# Side-chain edits in a nanobody designed against Marinococcus cytidine deaminase

The starting design was a 125-residue nanobody (VHH) modelled against cytidine deaminase from Marinococcus. All structures and outcomes came from computation, and none from experiment. Residues are numbered sequentially along each chain, not by an antibody scheme.

Target sequence: MAIENELLERAKQAREQAYVPYSKFPVGAVFVGENGEWFEGCNIENSSYGLSNCAERTAVFSALRTGMRSGKMIAVIADTKGPVAPCGACRQVLSEFLPKDARIVLGNLQGDMKVTTMEELLPGAFGPEDL

Starting nanobody: QVQLVESGGGLVQTGGSLRLSCAASGRTISTYDVGWFRQAPGKEREFVSSILSGGDPTFYANSVKGRFTISRDNAKNTVYLQMNSLKAEDTAVYYCAARNLEIIETKWGVEYAYWGQGTQVTVSS

Predicted starting complex, target first:
Amino acid sequence: MAIENELLERAKQAREQAYVPYSKFPVGAVFVGENGEWFEGCNIENSSYGLSNCAERTAVFSALRTGMRSGKMIAVIADTKGPVAPCGACRQVLSEFLPKDARIVLGNLQGDMKVTTMEELLPGAFGPEDL
Amino acid sequence: QVQLVESGGGLVQTGGSLRLSCAASGRTISTYDVGWFRQAPGKEREFVSSILSGGDPTFYANSVKGRFTISRDNAKNTVYLQMNSLKAEDTAVYYCAARNLEIIETKWGVEYAYWGQGTQVTVSS
Repeated sequence: MAIENELLERAKQAREQAYVPYSKFPVGAVFVGENGEWFEGCNIENSSYGLSNCAERTAVFSALRTGMRSGKMIAVIADTKGPVAPCGACRQVLSEFLPKDARIVLGNLQGDMKVTTMEELLPGAFGPEDL
Repeated sequence: QVQLVESGGGLVQTGGSLRLSCAASGRTISTYDVGWFRQAPGKEREFVSSILSGGDPTFYANSVKGRFTISRDNAKNTVYLQMNSLKAEDTAVYYCAARNLEIIETKWGVEYAYWGQGTQVTVSS
């Protein structure tokens, strides 16, 4: 069993609940919290596009509302040619709650996978320690 | 090339405990994902537990959740599997395995590259 595949499968299930009437581009995510609990997310769009929330953020926010303040991994999946790439805003949000060496698992619906780190995803990210 | 040696197996009664050790040599284990797998006679090898590099996230097969705990001791270059509340179904040869998972694009997942020789665990009633 590859845990990366299990996380992506769970993210794929979460993707089914996406609210994406504008882009028609559903995305799913699973955030693994510091205690090992898994939190699902999917993108939730708004007609004012700047108010839309990505799957990664909805997963992270679900964890944070329990009092959790950090995580260990995230998996993200969408219907893309290659493994999905998170947008820059989501990379910044993730960098606040994942350590630099945290594993990032990105997939598509055809079994393609990219495994990377938070630092590779957003090198030199501005964080709380910079304030 | 990392080399892995399991130890700590043996005979134990149902309800008992054992701690398995996976001692690494040749390379530091701190940057590796380490997994425990087991194989009972006549059965396929199955996943038991893993601890990954990058913050030490841990994962468990459903059959062992709440009973087994995986941990890493970087100073001793060793990964442990604490097995509590053992059942007859836990009887198997236990293997530790490692992979050095760098940034990679792949299809169908990432396999473990380095394997120990195994240690026998026997749970009797």

The nanobody's CDR3 ran alongside a target strand, with I104, T106 and W108 making backbone hydrogen bonds to target V115, M113 and G111. Around CDR2, binder L52, P57 and F59 covered a largely hydrophobic patch centred on target M73. Binder D33 and S53 engaged target R103, while binder R99 and K107 formed salt bridges with target E4 and D112, respectively.

Each variant was made from, and compared with, the best design so far, called the incumbent.

## G55→L

In predicted binding, the G55→L variant was improved, and it became the incumbent. The CDR2 glycine had only grazed target K72 and D101, whereas leucine packed against K72, P99, D101 and A102. It probably filled space beside the target loop that glycine, having no side chain, left empty.

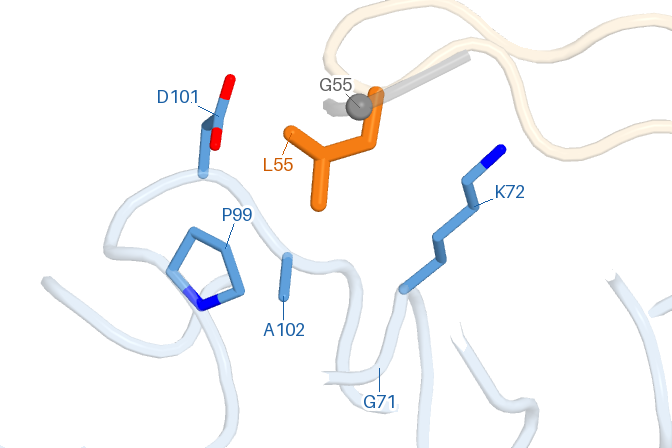
G55→L beside target K72, P99, D101 and A102, with the old residue in gray, the new in orange and the target in blue. The close-ups each come from a single predicted structure, whose polar contacts are dashed; the description keeps to bonds found in a majority of the models.

## V110→F

V110→F gave what was probably a worse binder and was dropped. Neither side chain held a steady target contact from this CDR3 position. Binder L52 gained packing on target I3, but the contacts did not explain the decline.

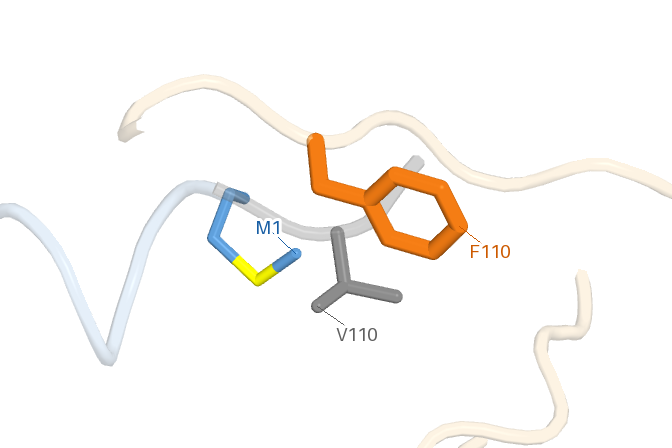
V110→F, shown with target M1.

## T106→I

T106→I seemed to hurt modelled binding severely and was rejected. Isoleucine kept threonine's backbone hydrogen bond and packing with target M113, and binder V110 also reached M113. The loss was therefore unexplained by the contacts, although threonine's hydroxyl or smaller size may have mattered.

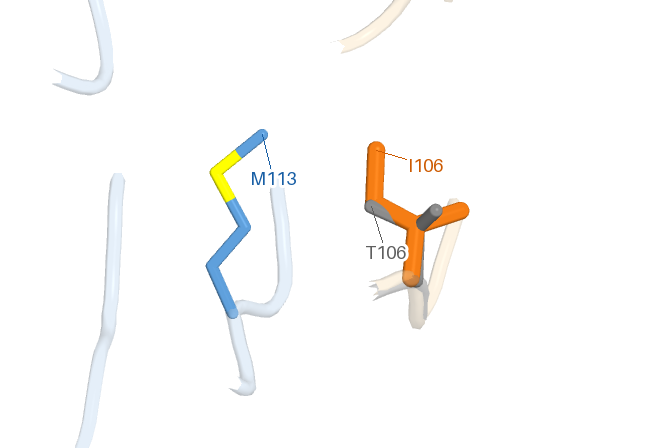
T106→I next to target M113.

## L52→Y

With L52→Y, binding would probably be badly compromised, so leucine stayed. It had packed against target M73 and R103, but the tyrosine variant could not be placed with confidence. A bulky, rigid ring may not have fitted there.

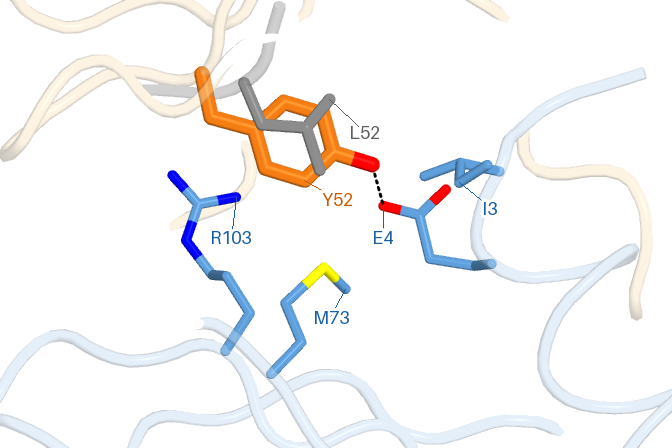
L52→Y among target I3, E4, M73 and R103.

## L55→M, E105→A and Y112→N

For predicted binding, L55→M, E105→A and Y112→N together were very harmful and were discarded. In the incumbent, L55 lay against target K72, P99, D101 and A102, E105 against target K114, and Y112 only brushed target M1. No reliable pose emerged, and no single edit could be blamed.

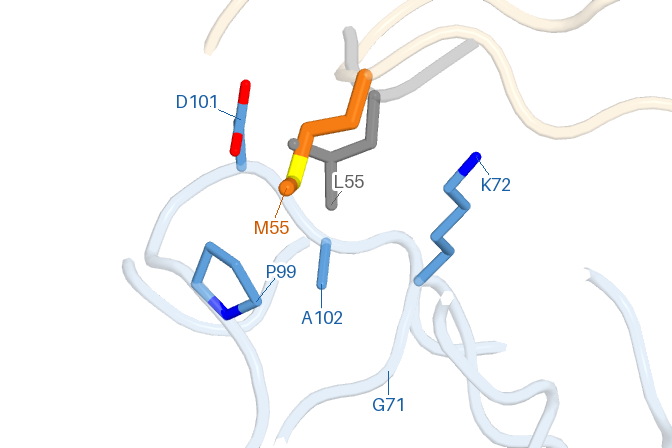
L55→M near target K72, P99, D101 and A102, with the variant laid onto the earlier design's pose.

## D56→R

Predicted binding of the D56→R variant was greatly impaired, and the incumbent stood. The CDR2 aspartate had made only marginal contact with target K72, yet arginine left the model without a dependable pose. Placing a positive charge near that lysine was one possible cause.

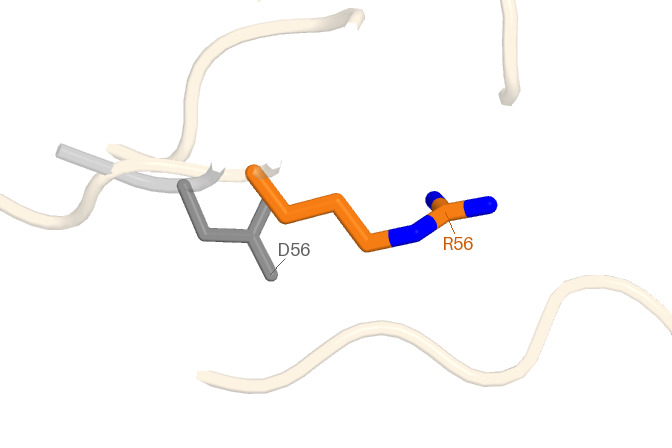
D56→R, with no target residue close enough to be drawn.

## I104→V

I104→V probably made a better binder and was carried forward. Valine preserved the backbone hydrogen bond to target V115 but lost isoleucine's packing on it, while binder L52 gained contact with target I3. These changes did not clearly explain the gain, but they suggested that packing on V115 was dispensable here.

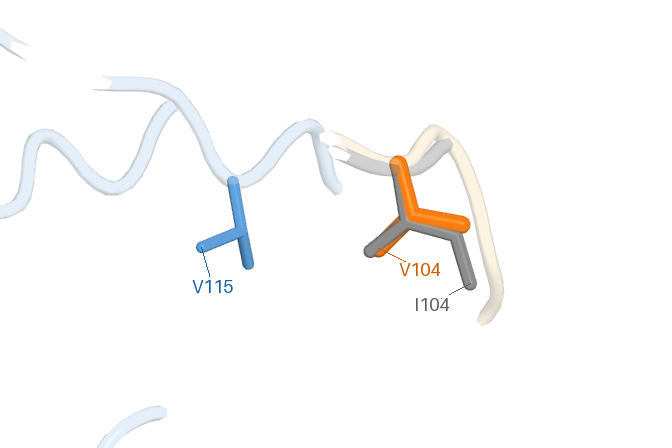
I104→V beside target V115.

## E102→S

E102→S seemed not to matter for predicted binding and was not adopted. Glutamate and serine alike scarcely reached target V115, consistent with a CDR3 side chain that contributed little to the interface.

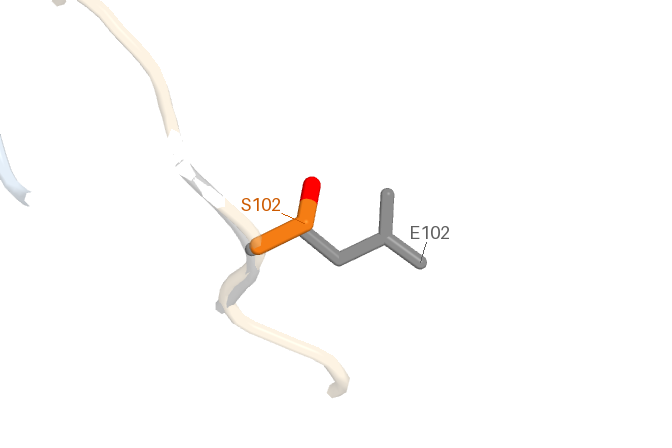
E102→S, with no target residue near enough to appear.

## E105→V

Under E105→V, binding would probably be compromised, and glutamate was retained. Valine still packed on target K114 but offered no opposite charge. Elsewhere, binder W108 lost its packing on target helix residues N5, L8 and E9. That loss may have outweighed new contacts from binder L101 to target R103 and from binder K107 to the backbone of target Q110.

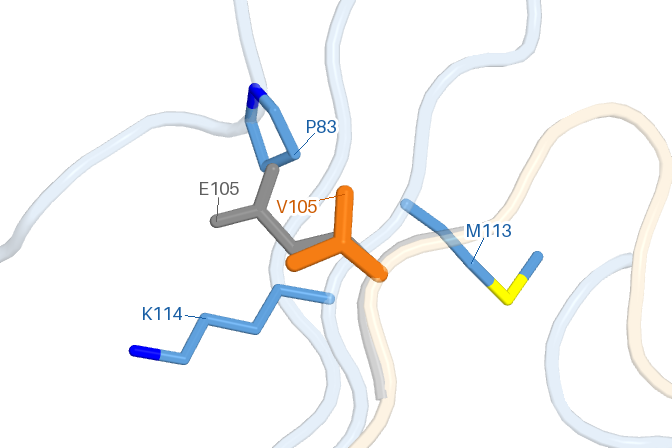
E105→V with target P83, M113 and K114.

## E105→Q

E105→Q was harmful to modelled binding and was set aside. Glutamine, close to glutamate in shape but uncharged, packed on target P83 instead of K114. Together with the valine result, this suggested that a negative charge near K114 was useful, although no salt bridge had been seen there.

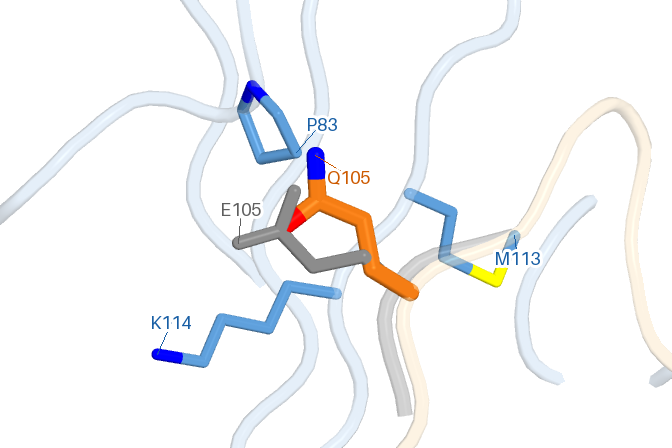
E105→Q with target P83, M113 and K114.

## L55→F, P57→R and T106→K

The variant carrying L55→F, P57→R and T106→K was greatly impaired in predicted binding and was not kept. The nanobody took a different pose, in which F55 had no steady contact, R57 hydrogen-bonded to the backbone of target T66, and K106 just reached target E129. These positions had thus left their CDR2 packing and their pairing with target M113, though the edits' separate roles were unresolved.

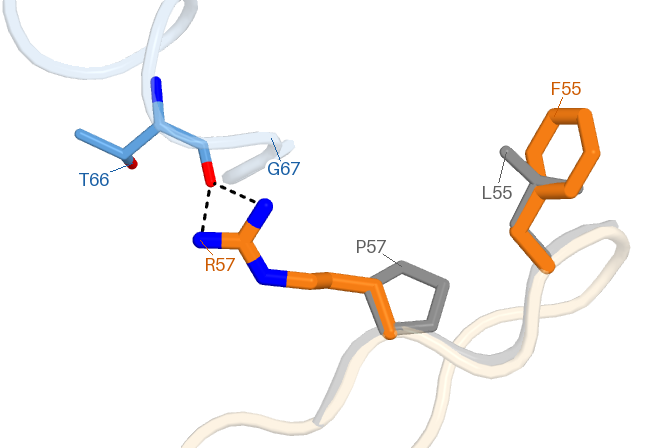
L55→F and P57→R with target T66 and G67, the old binder laid onto the new pose.

## G54→A, N100→K and V104→I

G54→A, N100→K and V104→I together gave a probably better binder, which became the incumbent. Alanine packed on target D101, which glycine had only skimmed, and the restored isoleucine again packed on target V115. Position 100 had no steady contact before or after. Binder L101 and V110 gained packing on target R103 and M113, respectively. No edit could be credited alone, and isoleucine had previously fared worse than valine.

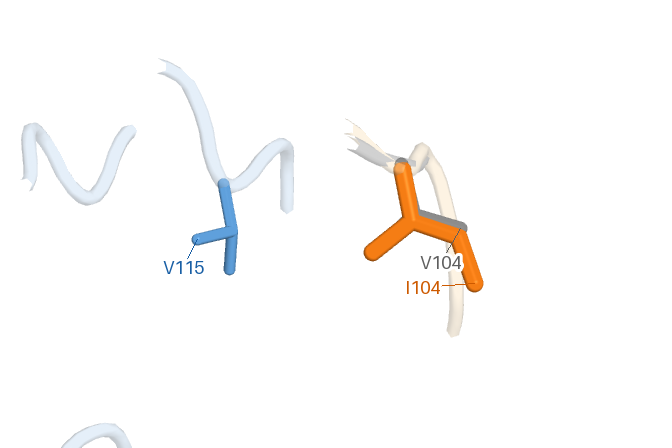
V104→I beside target V115.

## R99→T

R99→T appeared to damage computed binding heavily and was rejected. Arginine had formed a salt bridge with target E4, despite lying near the like-charged target R103, whereas threonine made no lasting contact. Binder W108 and V110 also lost packing on target M113, although binder K107 gained some on target D112. The long, charged side chain probably anchored CDR3 to the target's N-terminal helix.

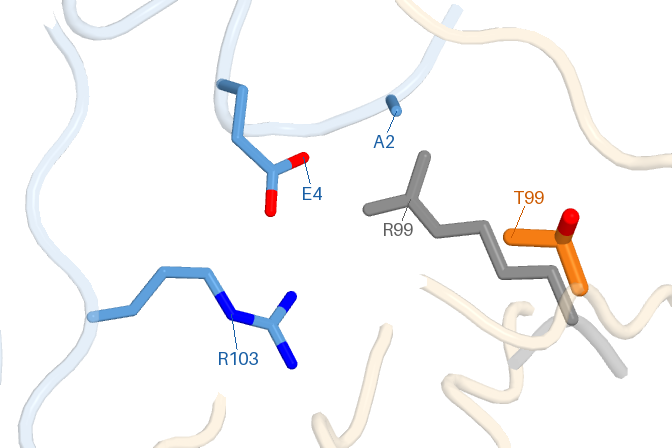
R99→T near target A2, E4 and R103.

## I104→T

With I104→T, binding would probably be about the same, so the incumbent remained. Threonine kept the backbone hydrogen bond to target V115 without packing on it, and binder I103 gained contact with target T117. All three residues tried at position 104 were β-branched, which suits an extended strand, so backbone pairing may have mattered more than hydrophobicity.

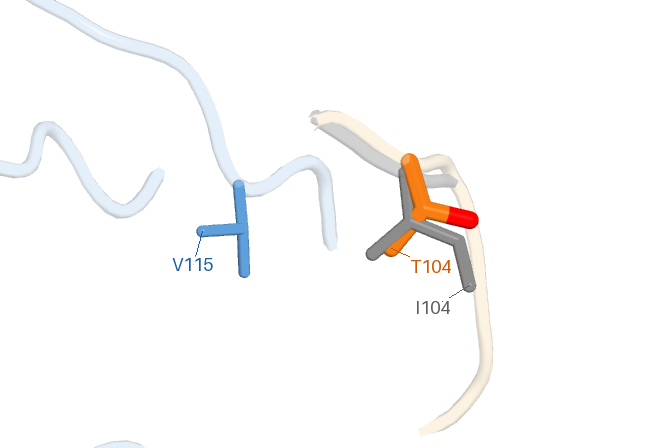
I104→T beside target V115.

## P57→Q

For predicted binding, P57→Q was very harmful, and proline was kept. Glutamine still lay against target K72 and M73, but binder L52, F59 and I104 lost packing on target R103, M73 and V115, respectively. Proline's ring may have held CDR2 in a shape that seated its neighbours.

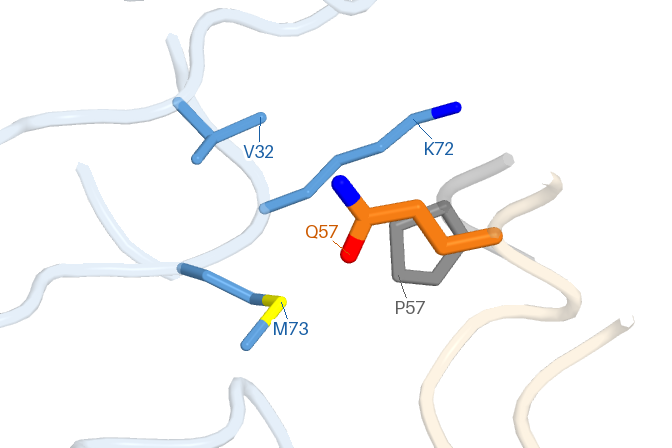
P57→Q with target V32, K72 and M73.

## D33→K, S53→E and V110→M

D33→K, S53→E and V110→M left predicted binding far poorer and were discarded. The edits replaced both polar partners of target R103, along with a valine that had packed on target M113, and no trustworthy pose was found. Lysine at position 33 might have repelled R103, but that edit was never isolated.

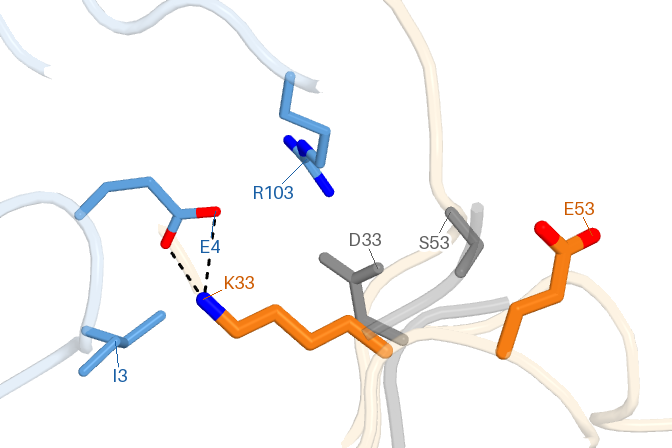
D33→K and S53→E near target I3, E4 and R103.

## The overall best design

The best design differed from the start by G54→A, G55→L and N100→K. It was predicted to bind far better, with a confidently modelled interface.

Final nanobody: QVQLVESGGGLVQTGGSLRLSCAASGRTISTYDVGWFRQAPGKEREFVSSILSALDPTFYANSVKGRFTISRDNAKNTVYLQMNSLKAEDTAVYYCAARKLEIIETKWGVEYAYWGQGTQVTVSS

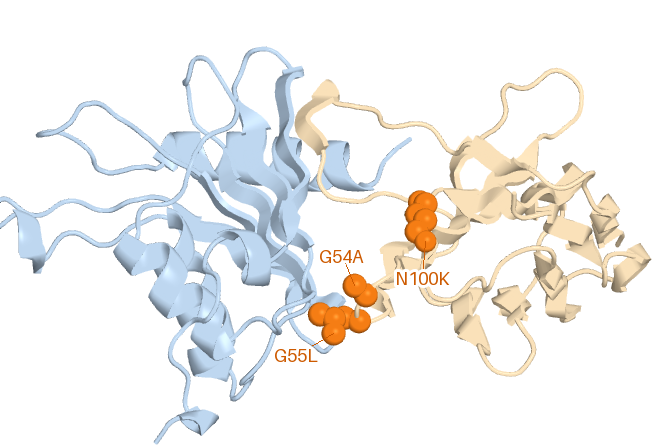
The final complex, with the target in pale blue, the binder in pale orange and side chains that differ from the start as orange spheres.

## What the target wants from a binder

The predictions favored a CDR3 whose backbone paired with target V115, M113 and G111. Along it, binder position 104 accepted isoleucine, valine or threonine, whereas 105 preferred glutamate and 106 threonine. Binder R99 supplied a positive charge for target E4. Binder W108 packed broadly between the target's N-terminal helix and strands, and binder D33 and S53 met target R103, though none of these three was edited alone.

In CDR2, the predictions favored leucine at 52 and proline at 57 over target M73, aspartate at 56, and leucine at 55 against target K72 and the P99–A102 loop. Alanine at 54 and lysine at 100 were supported only as part of a combination.

They disfavored aromatic replacements at binder positions 52 and 110, arginine at 56, glutamine at 57, isoleucine at 106, and removal of the charge at 99 or 105.